Q: The target is a GYD domain-containing protein from Rhodobacterales: MAIRMTYITYTPEAHRAIIEGKQNREPVMRALIEDAGGKFIGFYGLIGRPEGDGVVISDFANLSDYMSVVAKTMLSGAISDITTAHCYTGEDVVAASTKAAGMEYKPPTP

The starting minibinder is: STKGMTPAERREEEYQAAKRNLKFFLAWSRKFLLEEGEDPAKVERFASRALNIVEQNPGKFTPGQAAAMYMEVYNEILG

Predicted structure:
């Protein structure tokens, strides 16, 4: 399980095409992610953010499946920038905190 | 957006787009794959090989063909 936020920025041409075509890109991204073996979580537009115009949230067990989705979208030429953030869940916090409670650590201070 | 072009002119424009898109995507790929913990030598070999294939085959790639080639090389070296 690897949940990622993938921030995308459209080219001006792609942005215009989406608006003029009145396109909902969410079903397209859902189908692409699911066909690649991932789980689609969400797709949201961003207002006034430097990270991009939108964010796709996905869960892929395999990195190569995620790379296939990114390659397909990026090499189409509609996307001018892409960045990613790895996510953690509240369950991850519980697991990490539980593990940490059993660990020993000698800090650099006396 | 290729209307009025000869087939050869359209192929060249598509090839230049595919090459440009691939170069941008490989720059992102180097950073992303290193952050994922991939072997730096393999990442560089992957990126260099993918770019070399496109550059040594002028006029032979659409953007979709470049995506397919990218994933083929990725799976060979990093998969």
């Amino acid at each position: 399980m690897a949940i990622r936020m993938t921030y995308i920025t459209y080219t001006p041409e792609a942005h215009r095409a989406i608006i003029e075509g009145k396109q909902n890109r969410e079903p397209v991204m859902r189908a692409l992610i699911e066909d690649a073996g991932g789980k689609f979580i969400g797709f949201y537009g961003l207002i006034g953010r430097p990270e991009g115009d939108g964010v796709v949230i996905s869960d892929f067990a395999n990195l190569s499946d995620y790379m296939s989705v990114v390659a397909k979208t990026m090499l189409s030429g509609a996307i001018s920038d892409i960045t990613t953030a790895h996510c953690y869940t509240g369950e991850d916090v519980v697991a990490a905190s539980t593990k940490a409670a059993g660990m020993e650590y000698k800090p650099p201070t006396p | 957006s290729t209307k009025g072009m000869t087939p050869a002119e359209r192929r060249e424009e598509e090839y230049q787009a595919a090459k440009r898109n691939l170069k941008f995507f490989l720059a992102w790929s180097r950073k992303f794959l290193l952050e994922e913990g991939e072997d730096p030598a393999k990442v560089e070999r992957f990126a260099s090989r993918a770019l070399n294939i496109v550059e040594q085959n002028p006029g032979k790639f659409t953007p979709g063909q470049a995506a397919a080639m990218y994933m083929e090389v990725y799976n060979e070296i990093l998969g």

A: All structures and binding effects here are computed predictions, not experimental findings.

Q: With the start as the reference, binder Asn21 in helix 1 touches target Leu75 and hydrogen-bonds to its backbone. Does Asn21Arg disrupt association?

A: No, predicted association is about the same. Arginine loses the hydrogen bond but lies against target Leu75 and Gly77, which may compensate.

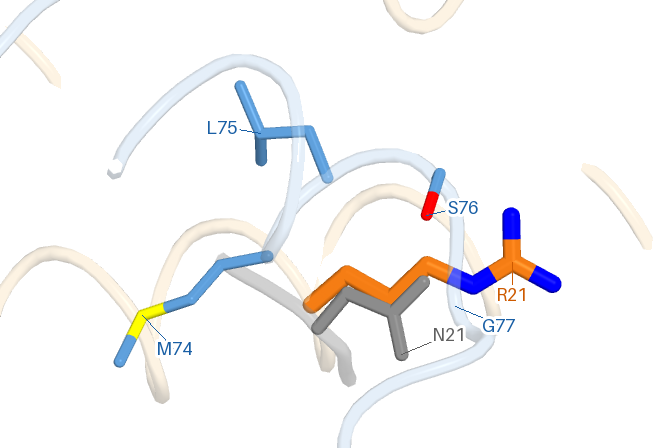
Asn21Arg near target Met74 to Gly77, with the old side chain gray, the new one orange and target residues blue. Throughout, dashed lines are the polar contacts of just the one model drawn; a bond that most other predictions lack is treated as absent in the text.

Q: Binder Tyr70 in helix 3 rests on target Met67, Ala71 and Leu75. Would Tyr70His mature affinity?

A: No, it erodes predicted affinity. No reliable bound arrangement emerges; the smaller, more polar histidine may cover this hydrophobic patch poorly.

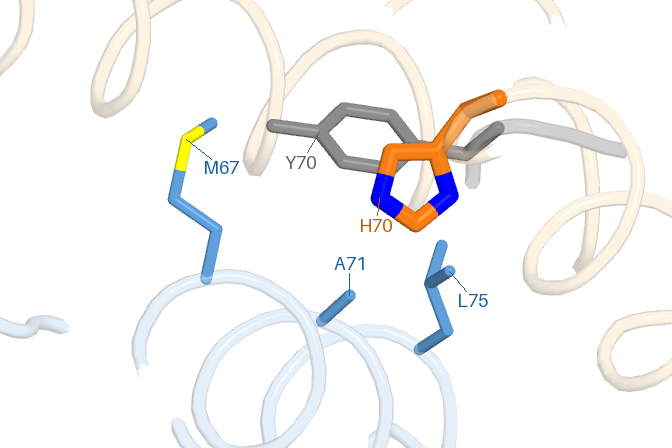
Tyr70His beside target Met67, Ala71 and Leu75.

Q: Binder Phe25 contacts target Val70, Ala71, Met74 and Leu75. How does Phe25Val rate for binding?

A: Neutral, by prediction. Valine reaches only target Met74 and Leu75, suggesting that the aromatic ring is dispensable.

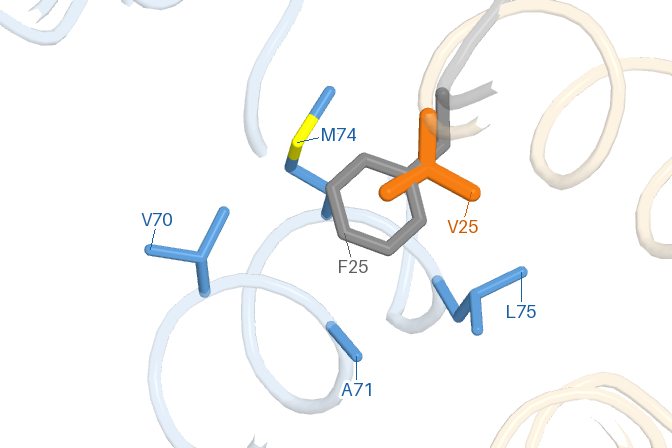
Phe25Val with target Val70, Ala71, Met74 and Leu75.

Q: Binder Ala27 has no steady partner, while Tyr74 touches target Ser64 and Met67. Is binding better after Ala27Arg with Tyr74Phe?

A: Not better; predicted binding is essentially unchanged. Arg27 finds no partner either, and Phe74 keeps both contacts and adds target Leu63. The hydroxyl seems unnecessary.

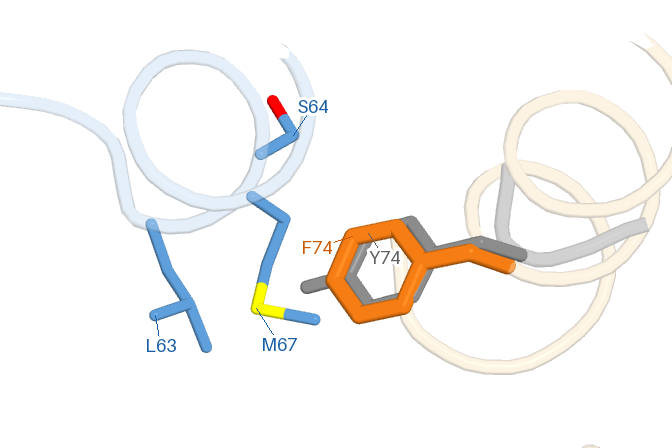
Tyr74Phe with target Leu63, Ser64 and Met67.

Q: Binder Leu22 leans on target Leu75. Does Leu22Met disrupt association?

A: No, modelled association holds steady. Methionine meets the same residue, apparently an adequate hydrophobic substitute.

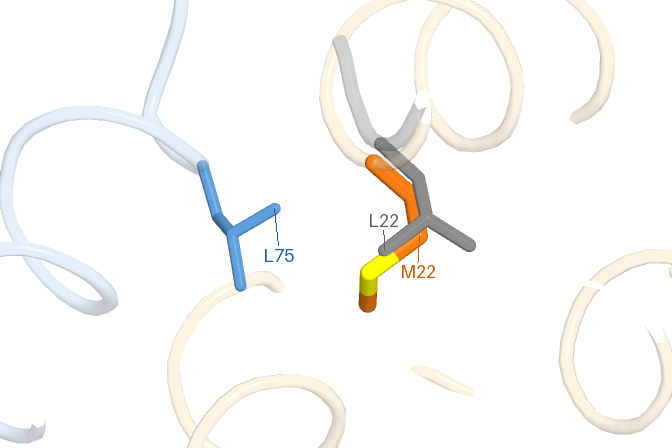
Leu22Met beside target Leu75.

Q: Would Asn21Met, replacing the binder's hydrogen-bond partner for target Leu75, mature affinity?

A: No, computed affinity falls. Methionine touches Leu75 without the bond, and binder Leu22 and Phe25 lose contact with that residue. Since arginine loses the bond harmlessly, polarity may be what matters.

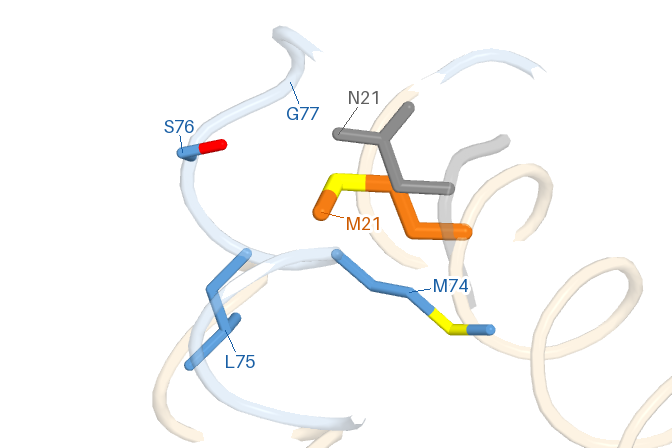
Asn21Met near target Met74 to Gly77.

Q: Binder Tyr74 sits against target Ser64 and Met67. How does Tyr74Val rate?

A: Neutral for predicted binding. Valine keeps only Met67, while binder Asn75 gains a hydrogen bond to target Ser64, perhaps offsetting the missing ring.

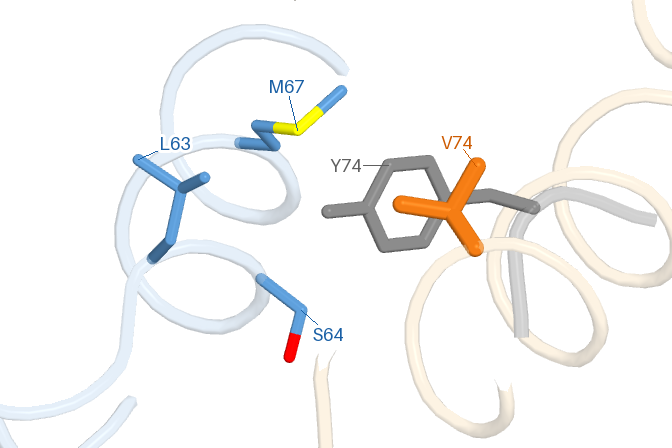
Tyr74Val with target Leu63, Ser64 and Met67.

Q: Binder Ser29 just grazes target Met67. Is binding better after Ser29Gln, or not?

A: It is predicted to be worse. The mutant cannot be placed confidently, so contacts offer no explanation, though glutamine may need too much room.

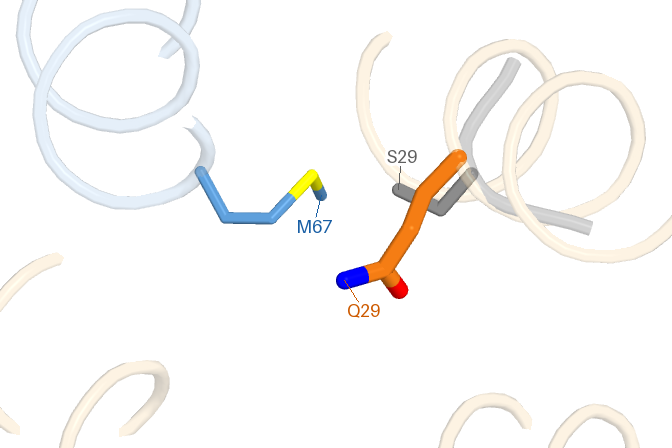
Ser29Gln beside target Met67.

Q: Binder Phe24 touches target Met74, Ser80 and Asp81. Binder Trp28 touches target Met67, Val70 and Ile82, hydrogen-bonding to Ile82's backbone. Does Phe24Arg with Trp28Tyr disrupt association?

A: No, computed association is much the same. Arg24 touches target Met74 and Ser80, bonding to the latter's backbone. Tyr28 meets target Val70, Ile82 and Thr83 and hydrogen-bonds to Thr84. Gains and losses may cancel.

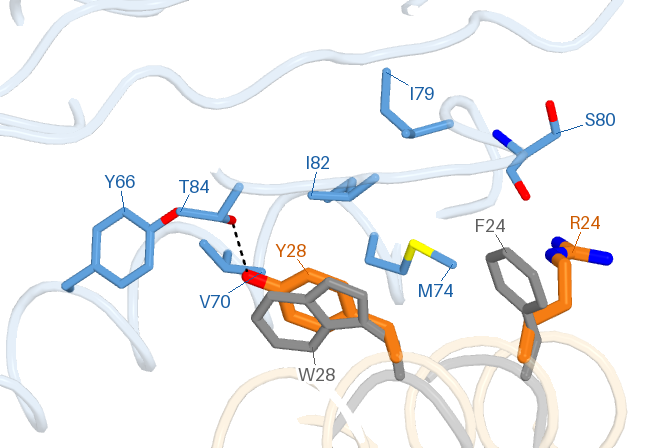
Phe24Arg and Trp28Tyr with target residues including Val70, Met74, Ser80, Ile82 and Thr84.

Q: Back at binder Asn21, bonded to target Leu75, would Asn21Leu count as affinity-maturing?

A: No, predicted affinity drops. As with methionine, the Leu75 contact stays, the bond goes, and binder Leu22 and Phe25 come off Leu75. This helix end on the target seems to prefer a polar neighbor.

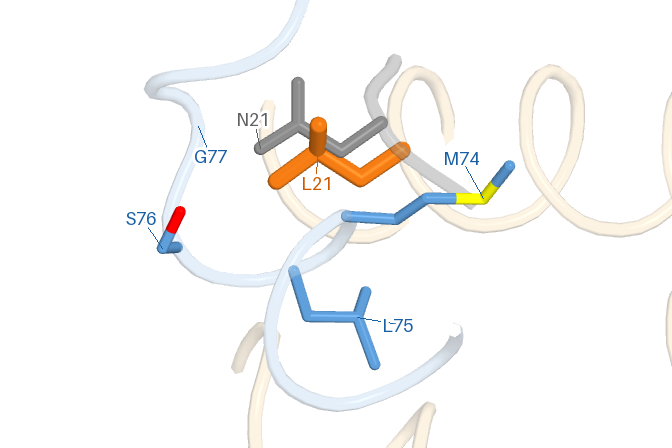
Asn21Leu near target Met74 to Gly77.

Q: How does Phe25Leu rate, where the binder's ring covers target Val70, Ala71, Met74 and Leu75?

A: Highly beneficial for predicted binding, and this mutant becomes the reference. Leucine keeps all those contacts. Binder Trp28 gains target Tyr66 and a hydrogen bond to Thr84, although binder Phe24 loses its packing. Leucine probably fits more comfortably than the rigid ring while reaching farther than valine.

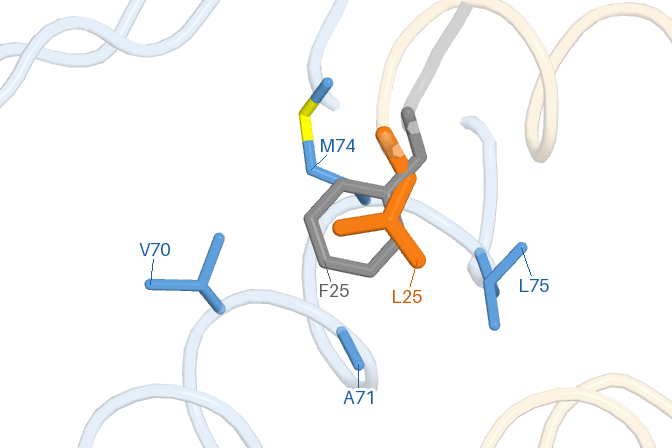
Phe25Leu with target Val70, Ala71, Met74 and Leu75.

Q: Binder Asn21 now touches target Leu75 without bonding, and binder Gly64 brushes target Lys72. Is binding better after Asn21Arg with Gly64Asp?

A: Better, yes, by prediction, and both join the reference. Arg21 hydrogen-bonds to the backbones of target Leu75 and Ser76 and touches Gly77, while Asp64 forms a salt bridge with Lys72. Either could help; neither is tested alone on this background.

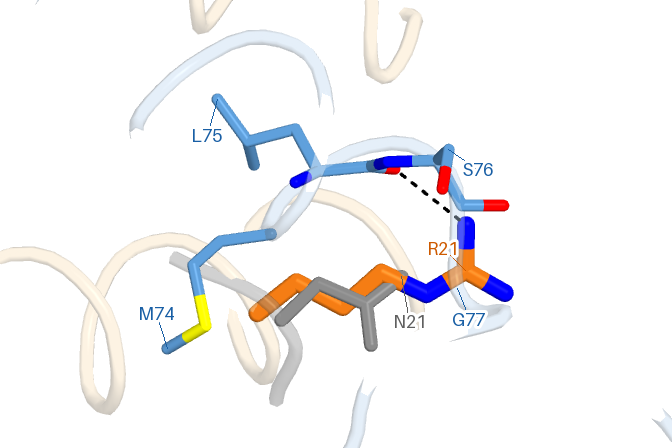
Asn21Arg near target Met74 to Gly77.

Q: Binder Ser48 in helix 2 makes no lasting target contact, and Pro63 touches target Leu75. Does Ser48Asp with Pro63Ala disrupt association?

A: No, predicted association hardly moves. Asp48 remains unengaged and Ala63 still meets Leu75, so the interface apparently changes little.

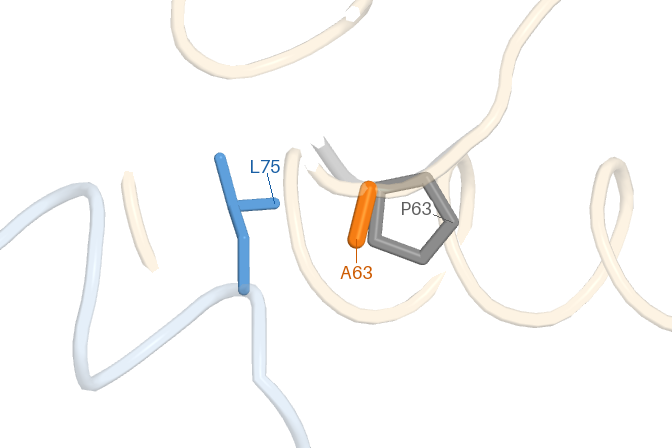
Pro63Ala beside target Leu75.

Q: Binder Phe24 now only skims target Met74. Would Phe24Arg alone mature affinity?

A: Yes, it raises predicted affinity and enters the reference. Arginine hydrogen-bonds to the backbone of target Ser80, probably making better use of the position than an underused ring.

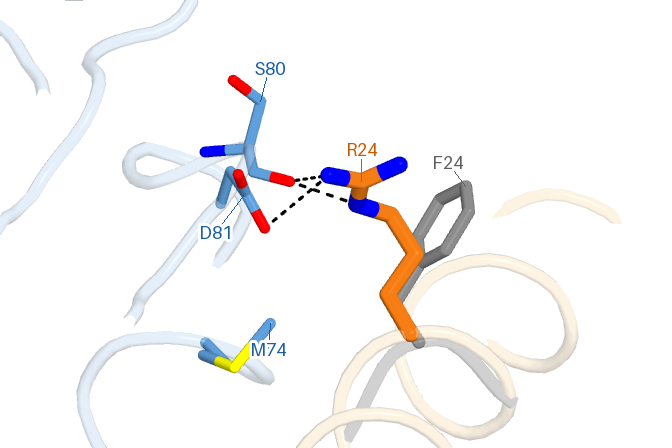
Phe24Arg with target Met74, Ser80 and Asp81.

Q: Binder Trp28 nestles against target Tyr66, Met67, Val70 and Ile82 and hydrogen-bonds to Thr84. How does Trp28Met rate?

A: Very harmful to predicted binding. Methionine retains only target Val70. It likely lacks the breadth and hydrogen-bond donor that let tryptophan or tyrosine bridge the target's helix and strand.

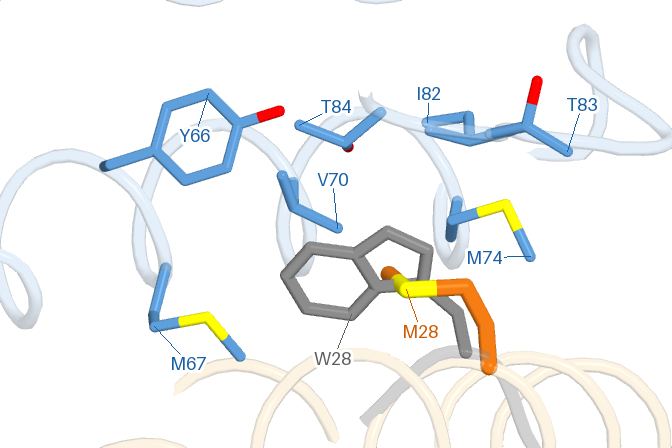
Trp28Met with target residues including Tyr66, Met67, Val70, Ile82 and Thr84.

Q: Binder Ala18 has no steady partner, and Arg24 bonds to target Ser80. Is binding better after Ala18Leu with Arg24Pro?

A: Not better; modelled binding is about level, so the reference stays. Leu18 grazes target Leu75, and Pro24 trades the hydrogen bond for contact with target Met74. The added packing may balance the loss.

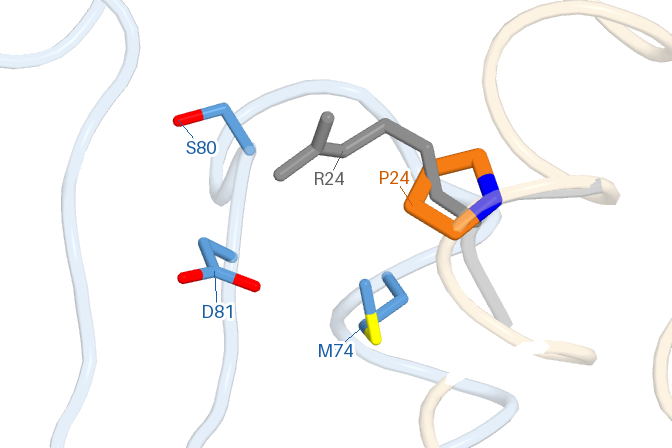
Arg24Pro with target Met74, Ser80 and Asp81.

Q: Binder Leu25 covers target Val70, Ala71, Met74 and Leu75, and binder Asp64 pairs with target Lys72. Does Leu25Arg with Asp64Arg disrupt association?

A: Yes, predicted association is severely disrupted, with no dependable bound structure. Arg25 would plausibly bury a charge in a hydrophobic patch and Arg64 repel Lys72, but their effects cannot be separated.

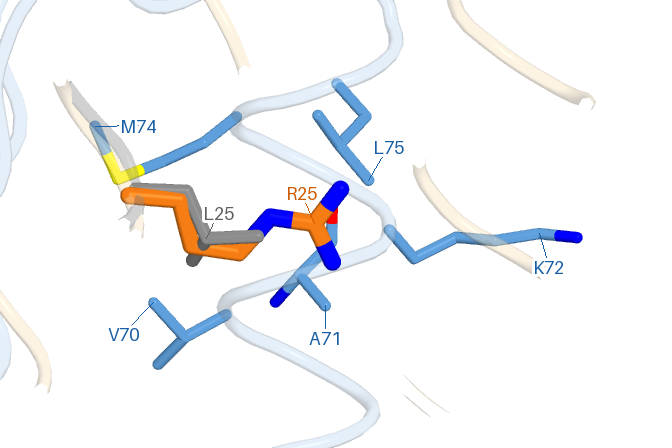
Leu25Arg laid onto the reference's pose, with target Val70, Ala71, Lys72, Met74 and Leu75.

Q: Which design ranks best overall?

A: The mutant carrying Asn21Arg, Phe24Arg, Phe25Leu and Gly64Asp. It has a confidently modelled interface and is predicted to bind far better than the start: STKGMTPAERREEEYQAAKRRLKRLLAWSRKFLLEEGEDPAKVERFASRALNIVEQNPGKFTPDQAAAMYMEVYNEILG

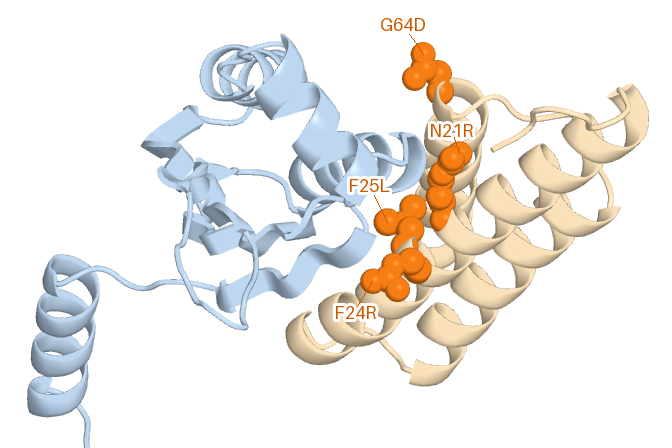
The final complex, target pale blue and binder pale orange, with side chains that differ from the start as orange spheres.

Q: What does this target want from a binder?

A: The predictions favor well-fitted hydrophobic cover along the target helix from Leu63 to Leu75. On the binder, that means leucine at 25, a broad hydrogen-bonding aromatic such as tryptophan at 28, and tyrosine rather than histidine at 70. Binder Phe32, Leu33 and Met71 extend that surface and Glu36 pairs with target Arg4, though no mutant tests them.

Around this core, they favor polar binder residues: arginine at 21 and 24 near the target's backbone, and aspartate at 64 facing target Lys72, with 21 and 64 improving only as a pair here. Binder positions 22, 63 and 74 tolerate the replacements tried. The predictions argue against methionine or leucine at 21, methionine at 28, glutamine at 29, and arginines together at 25 and 64.